User: The target is a Knr4/Smi1-like domain-containing protein from Neobacillus.

Target sequence: MHLQIHETLSILENWRDKGFRKLSNGTEIICHVPKIGPEAWLHLVYAPLPEETIDSLEQHVVAKKMPQVLKEFYRKMNGINLFSDVFCVNGLRTSYVRTGNESIQPYDLVTLDSGRHKECPNSWLIFGSYSWDGSHVVMDTSESDNPKVFRIERWTTNILLEWDYFSEWLNSETVRVQTLFDENGYQIDPSIPTV

Starting nanobody, numbered sequentially rather than by an antibody scheme: QVQLVESGGGSVQAGGSLRLSCAASGNVYRLKQMGWFRQGPGKEREGVASIFLDDGSTYYTDSVKGRFTISQDNAKNTIYLQMNSLKPEDTAMYFCAGSGQFFDGLDFLVGFRYWGRGTQVTVSS

Co-folded model of the target and the binder:
């Protein structure tokens, strides 16, 4: 087991005190922030994918390979949107229905991965992003079952920051970004970059 | 983060016109759909109009069809609501909202995760 995200899960559990709903499609919406809008929620956690769906998804990414740590992640959740989309892990759109709860879907992994800068190596998998600057979160699928994670500029291949593995990125960024929000889920100072 | 800022609200006599604007800033390439919602005194927030930013497809609630027109200027990341033939029942706080996904119709507020602070429209008889 490569995935070690207990810190992120604990943080999300704590935020449930500020509101929690499980939608009919299995999506969890966490921490109601009504000053933003009547149905604004701080975190979205999408329902897990079946193993055969994960295998199919792997065939549709540019690299035609998904590291084991990311497969482990999708067995637990089909993506997440954290802190009003400050950053996210992309997932599979399981429905293109445009009404009701079925329309609530993660940012699409296949579409976003394929929309990469032309100089990105084919072995790279773009699996997330930051909203502040549109930067992408990437792993090199040729490296290992639990490769390095890095953030690249949106329109280039320039590496801005690196982490030793997926869970380090997710846990440390969840901890860091949480400090930018008050106890009720509102950004303390919107002028401070979230990257 | 996507920020939405409304403008153009105000007071007008029945039969008059107003044009609302909503400028989006920040990570706007995530936006797929924007729309206008309103909340009248003592009422629930309801959808008024929405527009798909990719192809310009629009939806309107029945009570505003033929009177209101939603439009976009993609170069400015801005949508507009042209409100003609205004009636006292159009009096409300008007909110701009945005979504990173496409939703048909106007009934599903959970899908609109980005919201402005609202602009007041008052129509006197």
């Amino acid at each position: 087991m490569h995935l070690q995200i207990h810190e992120t899960l604990s943080i999300l559990e704590n935020w449930r005190d500020k509101g929690f709903r499980k939608l009919s499609n299995g999506t969890e919406i966490i921490c109601h922030v009504p000053k933003i809008g009547p149905e604004a929620w701080l975190h979205l956690v999408y329902a897990p994918l079946p193993e055969e769906t994960i295998d199919s998804l792997e065939q549709h990414v540019v690299a035609k390979k998904m590291p084991q740590v990311l497969k482990e992640f999708y067995r637990k959740m089909n993506g997440i949107n954290l802190f009003s989309d400050v950053f996210c892990v992309n997932g599979l759109r399981t429905s293109y229905v445009r009404t009701g709860n079925e329309s609530i879907q993660p940012y699409d992994l296949v579409t976003l991965d394929s929309g990469r800068h032309k100089e990105c190596p084919n072995s790279w998998l773009i699996f997330g992003s930051y909203s502040w600057d549109g930067s992408h979160v990437v792993m090199d699928t040729s490296e290992s079952d639990n490769p390095k994670v890095f953030r690249i500029e949106r329109w280039t291949t320039n590496i801005l920051l690196e982490w030793d593995y997926f869970s380090e990125w997710l846990n440390s960024e969840t901890v860091r970004v949480q400090t930018l929000f008050d106890e009720n889920g509102y950004q303390i100072d919107p002028s401070i970059p979230t990257v | 983060q996507v920020q939405l800022v409304e403008s153009g609200g105000g007071s007008v006599q029945a039969g008059g016109s107003l044009r609302l604007s909503c400028a989006a800033s920040g990570n706007v390439y995530r936006l797929k759909q924007m729309g206008w919602f309103r909340q009248g005194p003592g009422k629930e927030r309801e959808g008024v109009a929405s527009i798909f930013l990719d192809d310009g497809s629009t939806y309107y609630t029945d009570s505003v069809k033929g009177r209101f027109t939603i439009s976009q200027d993609n170069a400015k990341n801005t949508i507009y609501l042209q409100m003609n033939s205004l009636k006292p029942e159009d009096t409300a706080m008007y909110f701009c909202a945005g979504s990173g996904q496409f939703f048909d119709g106007l009934d599903f507020l959970v899908g609109f995760r980005y919201w402005g602070r609202g602009t007041q429209v008052t129509v006197s008889s």

All structures and binding outcomes here come from computational modelling, not measurement.

Assuming the nanobody were built with Gly111→Asp/Tyr114→Ser, would it be expected to outbind the starting design?

Model: Probably not; it is predicted to fall far short, with no reliable pose. In CDR3, Gly111 only grazes the target's Ile104, while Tyr114 hydrogen-bonds to target Asp85 and Tyr107. A charged side chain may fit poorly at the glycine, but the two changes cannot be separated.

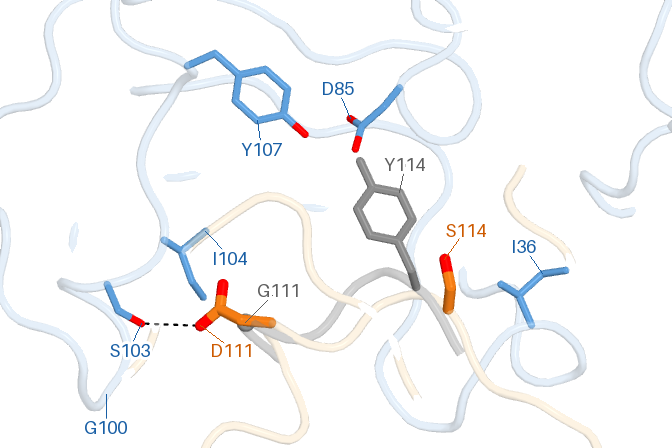
Gly111→Asp/Tyr114→Ser near target Asp85, Ile104 and Tyr107, with old side chains gray, new ones orange and target residues blue. These views use one predicted model apiece and draw its polar contacts as dashes; some don't hold up in repeat predictions, and the text doesn't count them.

User: Is Tyr29→Asn/Phe103→Leu likely to strengthen binding?

Model: No, it probably weakens it greatly, and no convincing pose emerges. Tyr29 in CDR1 rests against target Gly134 and Arg154, hydrogen-bonding to the glycine's backbone. Phe103 in CDR3 lies against target Ser103 and Ile104. Both changes remove an aromatic ring, and either loss could matter.

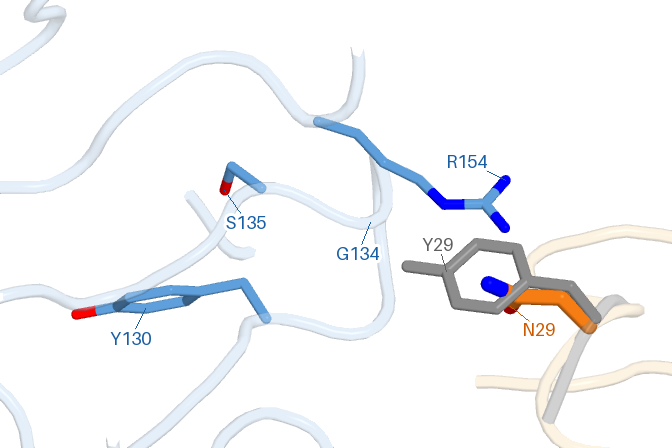
Tyr29→Asn, overlaid on the earlier pose, near target Gly134 and Arg154.

User: I'm curious whether Arg30→Ser leaves the target bound more firmly.

Model: No, less firmly, according to the prediction. Arg30 in CDR1 contacts target Tyr107 and Ser131 and hydrogen-bonds to Ser129. With the much shorter serine the pose is uncertain, suggesting that this particular design relies on those contacts.

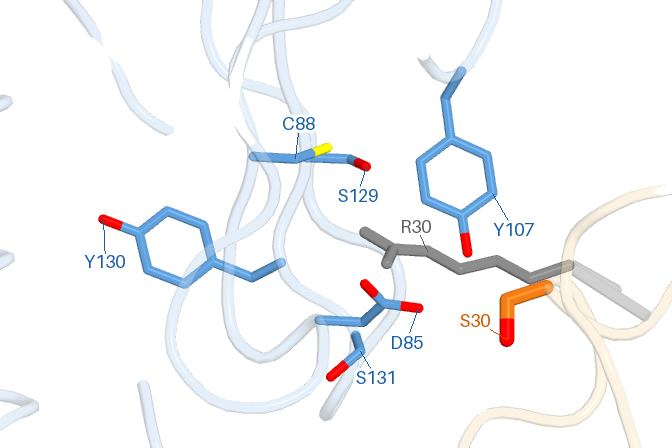
Arg30→Ser near target Tyr107, Ser129 and Ser131.

User: Is Phe108→Tyr/Tyr114→Asn an upgrade for binding?

Model: Yes, it's a predicted upgrade and becomes the incumbent. In CDR3, Tyr108 keeps phenylalanine's packing against target Gly100, Asn101 and Ile104 and adds a hydrogen bond to Asn101. The nanobody's Val110 also gains contact with target Ile104. Asn114 makes no lasting contact, so the old tyrosine's hydrogen bonds appear dispensable here. The added hydroxyl at 108 plausibly helps, though neither change is tested alone.

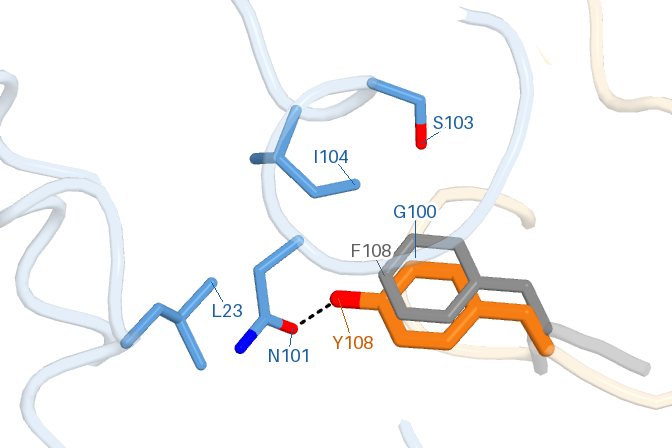
Phe108→Tyr near target Gly100, Asn101 and Ile104.

User: Should Tyr29→Phe be considered a gain-of-binding variant?

Model: No, predicted binding is about level, so Tyr29 stays. Phenylalanine gives up the contacts with target Gly134, including the hydrogen bond, but still meets Arg154 and also reaches Trp155. The ring seems to matter more than its hydroxyl.

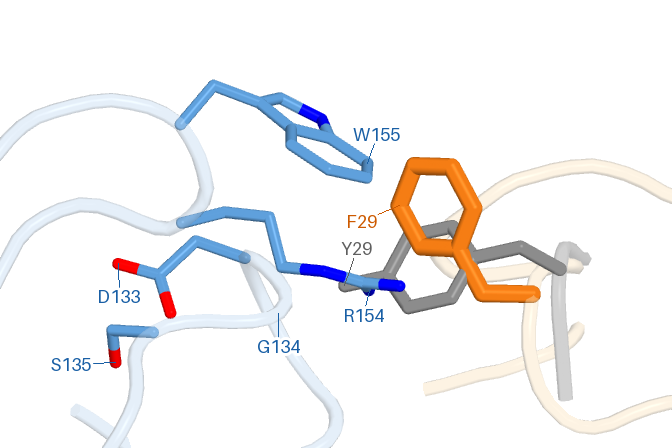
Tyr29→Phe near target Gly134, Arg154 and Trp155.

User: If the Asn27→Asp variant were built, would it beat the incumbent?

Model: Probably not; it is expected to fall short. Asn27 in CDR1 hydrogen-bonds to the backbone of target Ser131. Aspartate, lacking the amide donor, touches Ser131 and Trp132 without that bond. Elsewhere, the nanobody's Gln1 loses its hydrogen bond to target Gln187, Tyr29 leaves target Arg154, and Tyr108 stops packing against target Asn101.

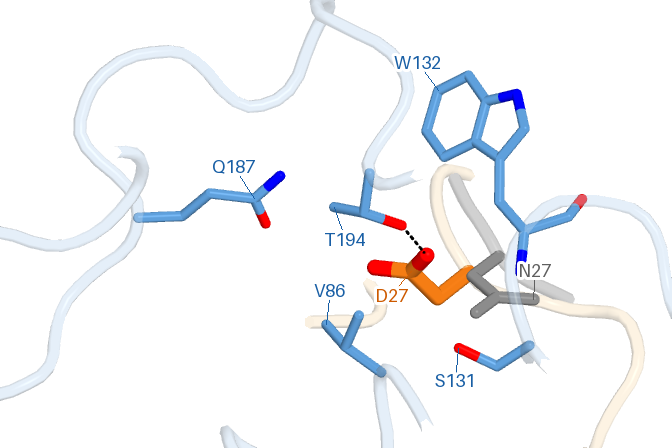
Asn27→Asp near target Ser131 and Trp132, with the old binder overlaid on the new pose.

User: Is Asn27→Asp/Val110→Ile likely to strengthen binding?

Model: Yes, likely, and both changes enter the incumbent. Asp27 again touches target Ser131 without the hydrogen bond. Ile110 in CDR3 meets target Glu39 and Ile104, as valine does, and the nanobody's Arg113 gains a hydrogen bond to target Tyr107. Since Asp27 alone fares worse, the credit goes to isoleucine, whose extra carbon may fill the space beside target Ile104 better.

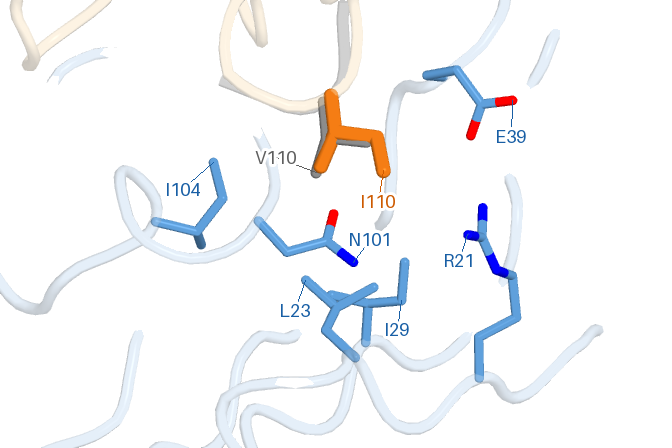
Val110→Ile near target Glu39 and Ile104.

User: Does Asp104→Gly leave the target bound more firmly than the incumbent does?

Model: No, far less firmly in the model. This CDR3 position keeps its backbone hydrogen bond with target Arg98 but no longer packs against it. The nanobody's Tyr108 also loses its hydrogen bond to target Asn101 and its packing on Asn101 and Ile104. Glycine's flexibility may unsettle the loop.

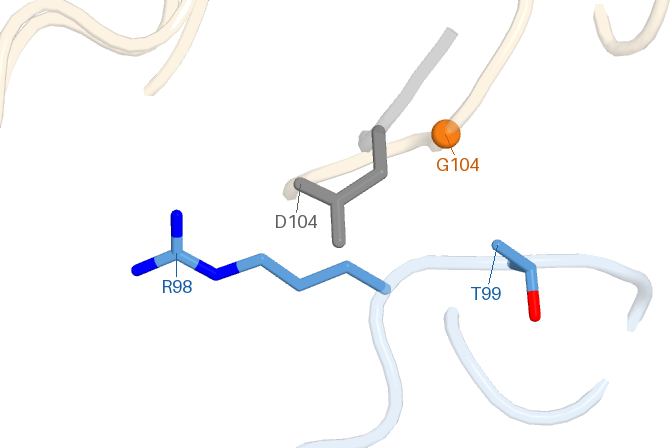
Asp104→Gly near target Arg98 and Thr99.

User: Is Tyr108→Phe/Leu109→Tyr an upgrade over the incumbent?

Model: No, it's a large predicted downgrade. Tyr109 touches target Pro38 and Glu39, as leucine does, but Phe108 loses the hydrogen bonds to target Asn101 and holds no stable contact. The nanobody's Gln1 and Asp27 lose contacts with target Ser131, and new bonds from framework Arg45 to the target's backbone do not compensate. Phe108 packs normally in the starting design, so the missing hydroxyl may not be the whole explanation.

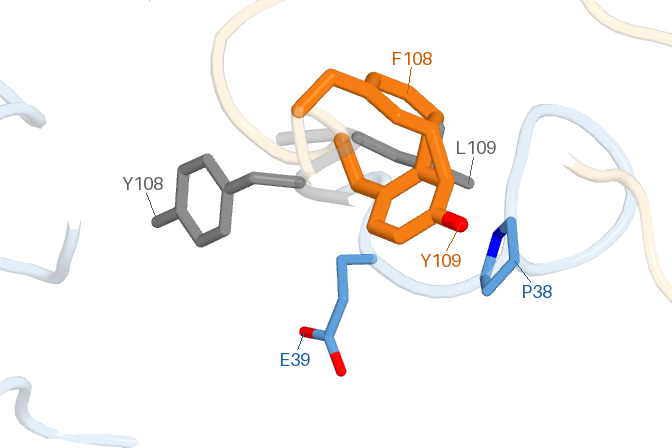
Tyr108→Phe/Leu109→Tyr near target Pro38 and Glu39, with the old binder overlaid on the new pose.

User: Does Arg30→Asp/Arg113→Leu count as a gain-of-binding variant?

Model: No, it is predicted to lose binding heavily, with no dependable pose. Arg30 hydrogen-bonds to target Ser129 and the backbone of Asp85. Arg113 in CDR3 forms a salt bridge with that aspartate and contacts target Leu44 and Tyr107. Removing two positive charges and adding a negative one near an acidic residue is plausibly unfavorable.

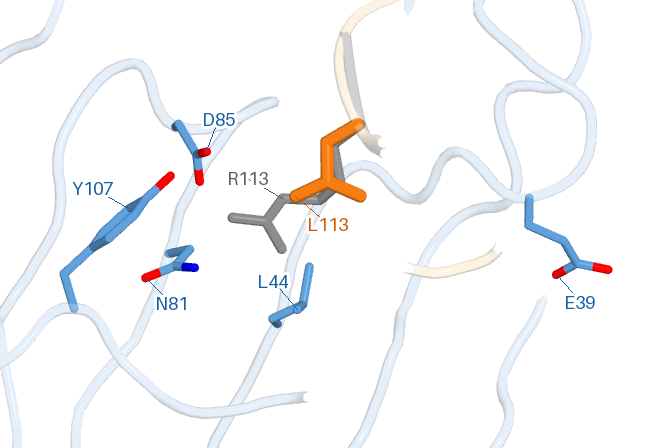
Arg113→Leu, overlaid on the earlier pose, near target Leu44, Asp85 and Tyr107.

User: Would a Gly100→Ala/Ile110→Phe variant beat the incumbent?

Model: Probably not; it is modelled as far weaker, without a credible pose. Gly100 in CDR3 only brushes target Tyr107, and Ile110 sits against target Glu39 and Ile104. Both replacements add bulk, so either could crowd the interface or distort the loop.

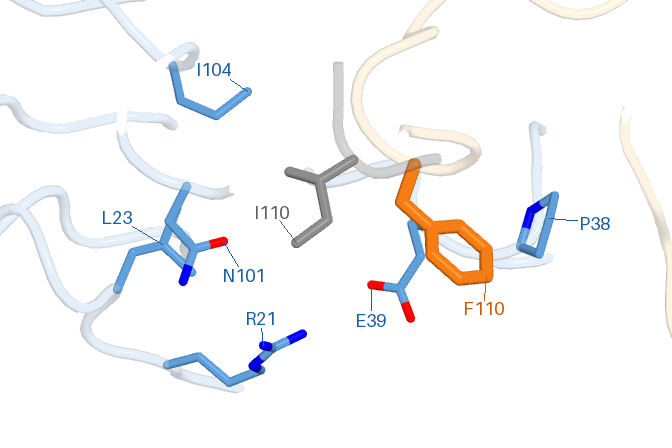
Ile110→Phe, overlaid on the earlier pose, near target Glu39 and Ile104.

User: Is Arg30→Ser likely to strengthen binding in the current incumbent?

Model: Yes, likely, and it is carried forward. The pose shifts: Ser30 gives up arginine's hydrogen bonds, lies against target Asp85 and bonds through its backbone to target Tyr107. The nanobody's Gln1 trades its bond to target Ser131 for contacts with Ile36 and Ser84, while Arg45 and Tyr108 each lose some packing. This same change fares worse in the starting design, so the intervening changes presumably make the new pose accessible.

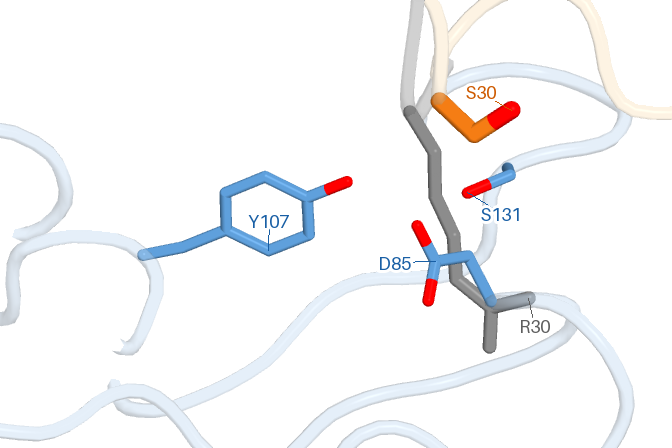
Arg30→Ser near target Asp85, Tyr107 and Ser131, with the old binder overlaid on the new pose.

User: I'm curious whether Ser30→Phe/Phe52→Trp holds the target more firmly.

Model: No, about as firmly by prediction, so the incumbent stays. Phe30 packs against target Asp85, Tyr107 and Ser131 but lacks serine's backbone hydrogen bond. In CDR2, Trp52 loses phenylalanine's contact with target Arg98, and the nanobody's Phe102 leaves that arginine too. Gains and losses may cancel.

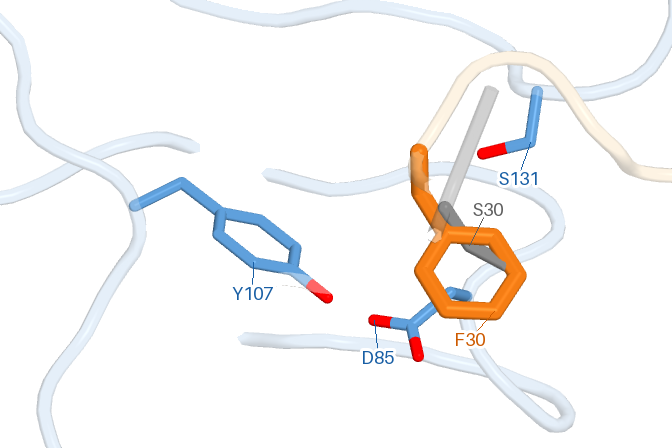
Ser30→Phe near target Asp85, Tyr107 and Ser131.

User: Is Tyr29→Gln/Gly100→Phe an upgrade?

Model: No, it's a steep predicted downgrade, and the pose is unresolved. Tyr29 now lies against target Ser131, Asp133, Gly134 and Arg154, with a backbone hydrogen bond to Ser131. Glutamine removes its ring, while phenylalanine adds bulk where Gly100 skims target Tyr107. Either could be responsible.

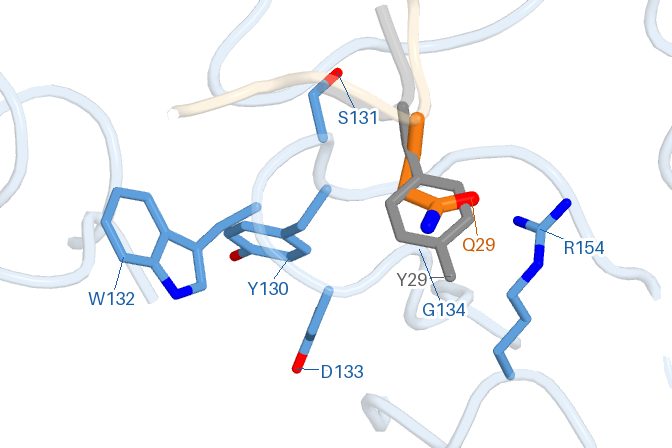
Tyr29→Gln, overlaid on the earlier pose, near target Ser131, Asp133, Gly134 and Arg154.

User: Should Tyr29→Arg be considered a gain-of-binding variant?

Model: No, it shows a large predicted loss, with no trustworthy pose. Arginine replaces the flat ring against target Gly134 with a flexible chain and would bring positive charge near target Arg154. With only phenylalanine tolerated among the replacements, this position appears to prefer an aromatic side chain.

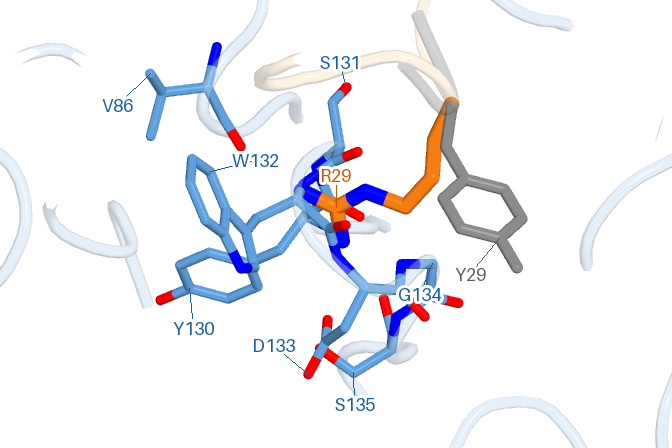
Tyr29→Arg, overlaid on the earlier pose, near target Ser131, Asp133 and Gly134.

User: Which design is best overall, and what does this target want from a binder?

Model: The best carries Asn27→Asp/Arg30→Ser/Phe108→Tyr/Val110→Ile/Tyr114→Asn. It is predicted to bind far better than the starting design, with a confidently modelled interface.

Final sequence: QVQLVESGGGSVQAGGSLRLSCAASGDVYSLKQMGWFRQGPGKEREGVASIFLDDGSTYYTDSVKGRFTISQDNAKNTIYLQMNSLKPEDTAMYFCAGSGQFFDGLDYLIGFRNWGRGTQVTVSS

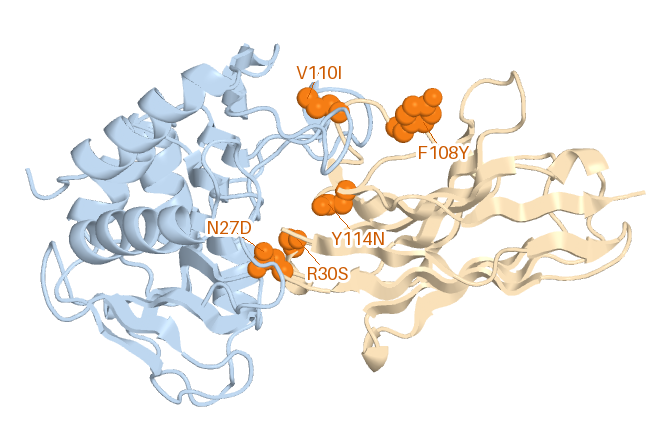
The whole final complex, with the target pale blue, the binder pale orange and side chains that differ from the start as orange spheres.

In CDR1, the predictions favor an aromatic ring at 29 against target Gly134 and Arg154, with backbone hydrogen bonds from 28 and 29 to target Ser131. Position 30 depends on context, with serine favored once the other changes are present.

In CDR3, they favor aspartate at 104 beside target Arg98 and a branched hydrophobic isoleucine at 110 against target Glu39 and Ile104. Tyr108 accompanies an improvement, although its contacts do not persist in the final pose. Phe102, Phe103 and Arg113 also meet the target, as do framework Gln1 and Trp115, but none is tested alone.

The predictions argue against non-aromatic residues at 29, glycine at 104 and aspartate at 27 without isoleucine at 110. More tentatively, because the evidence comes from paired changes, they disfavor replacing Gly100 or Gly111, putting bulky rings at 109 or 110, and removing the positive charge at 113.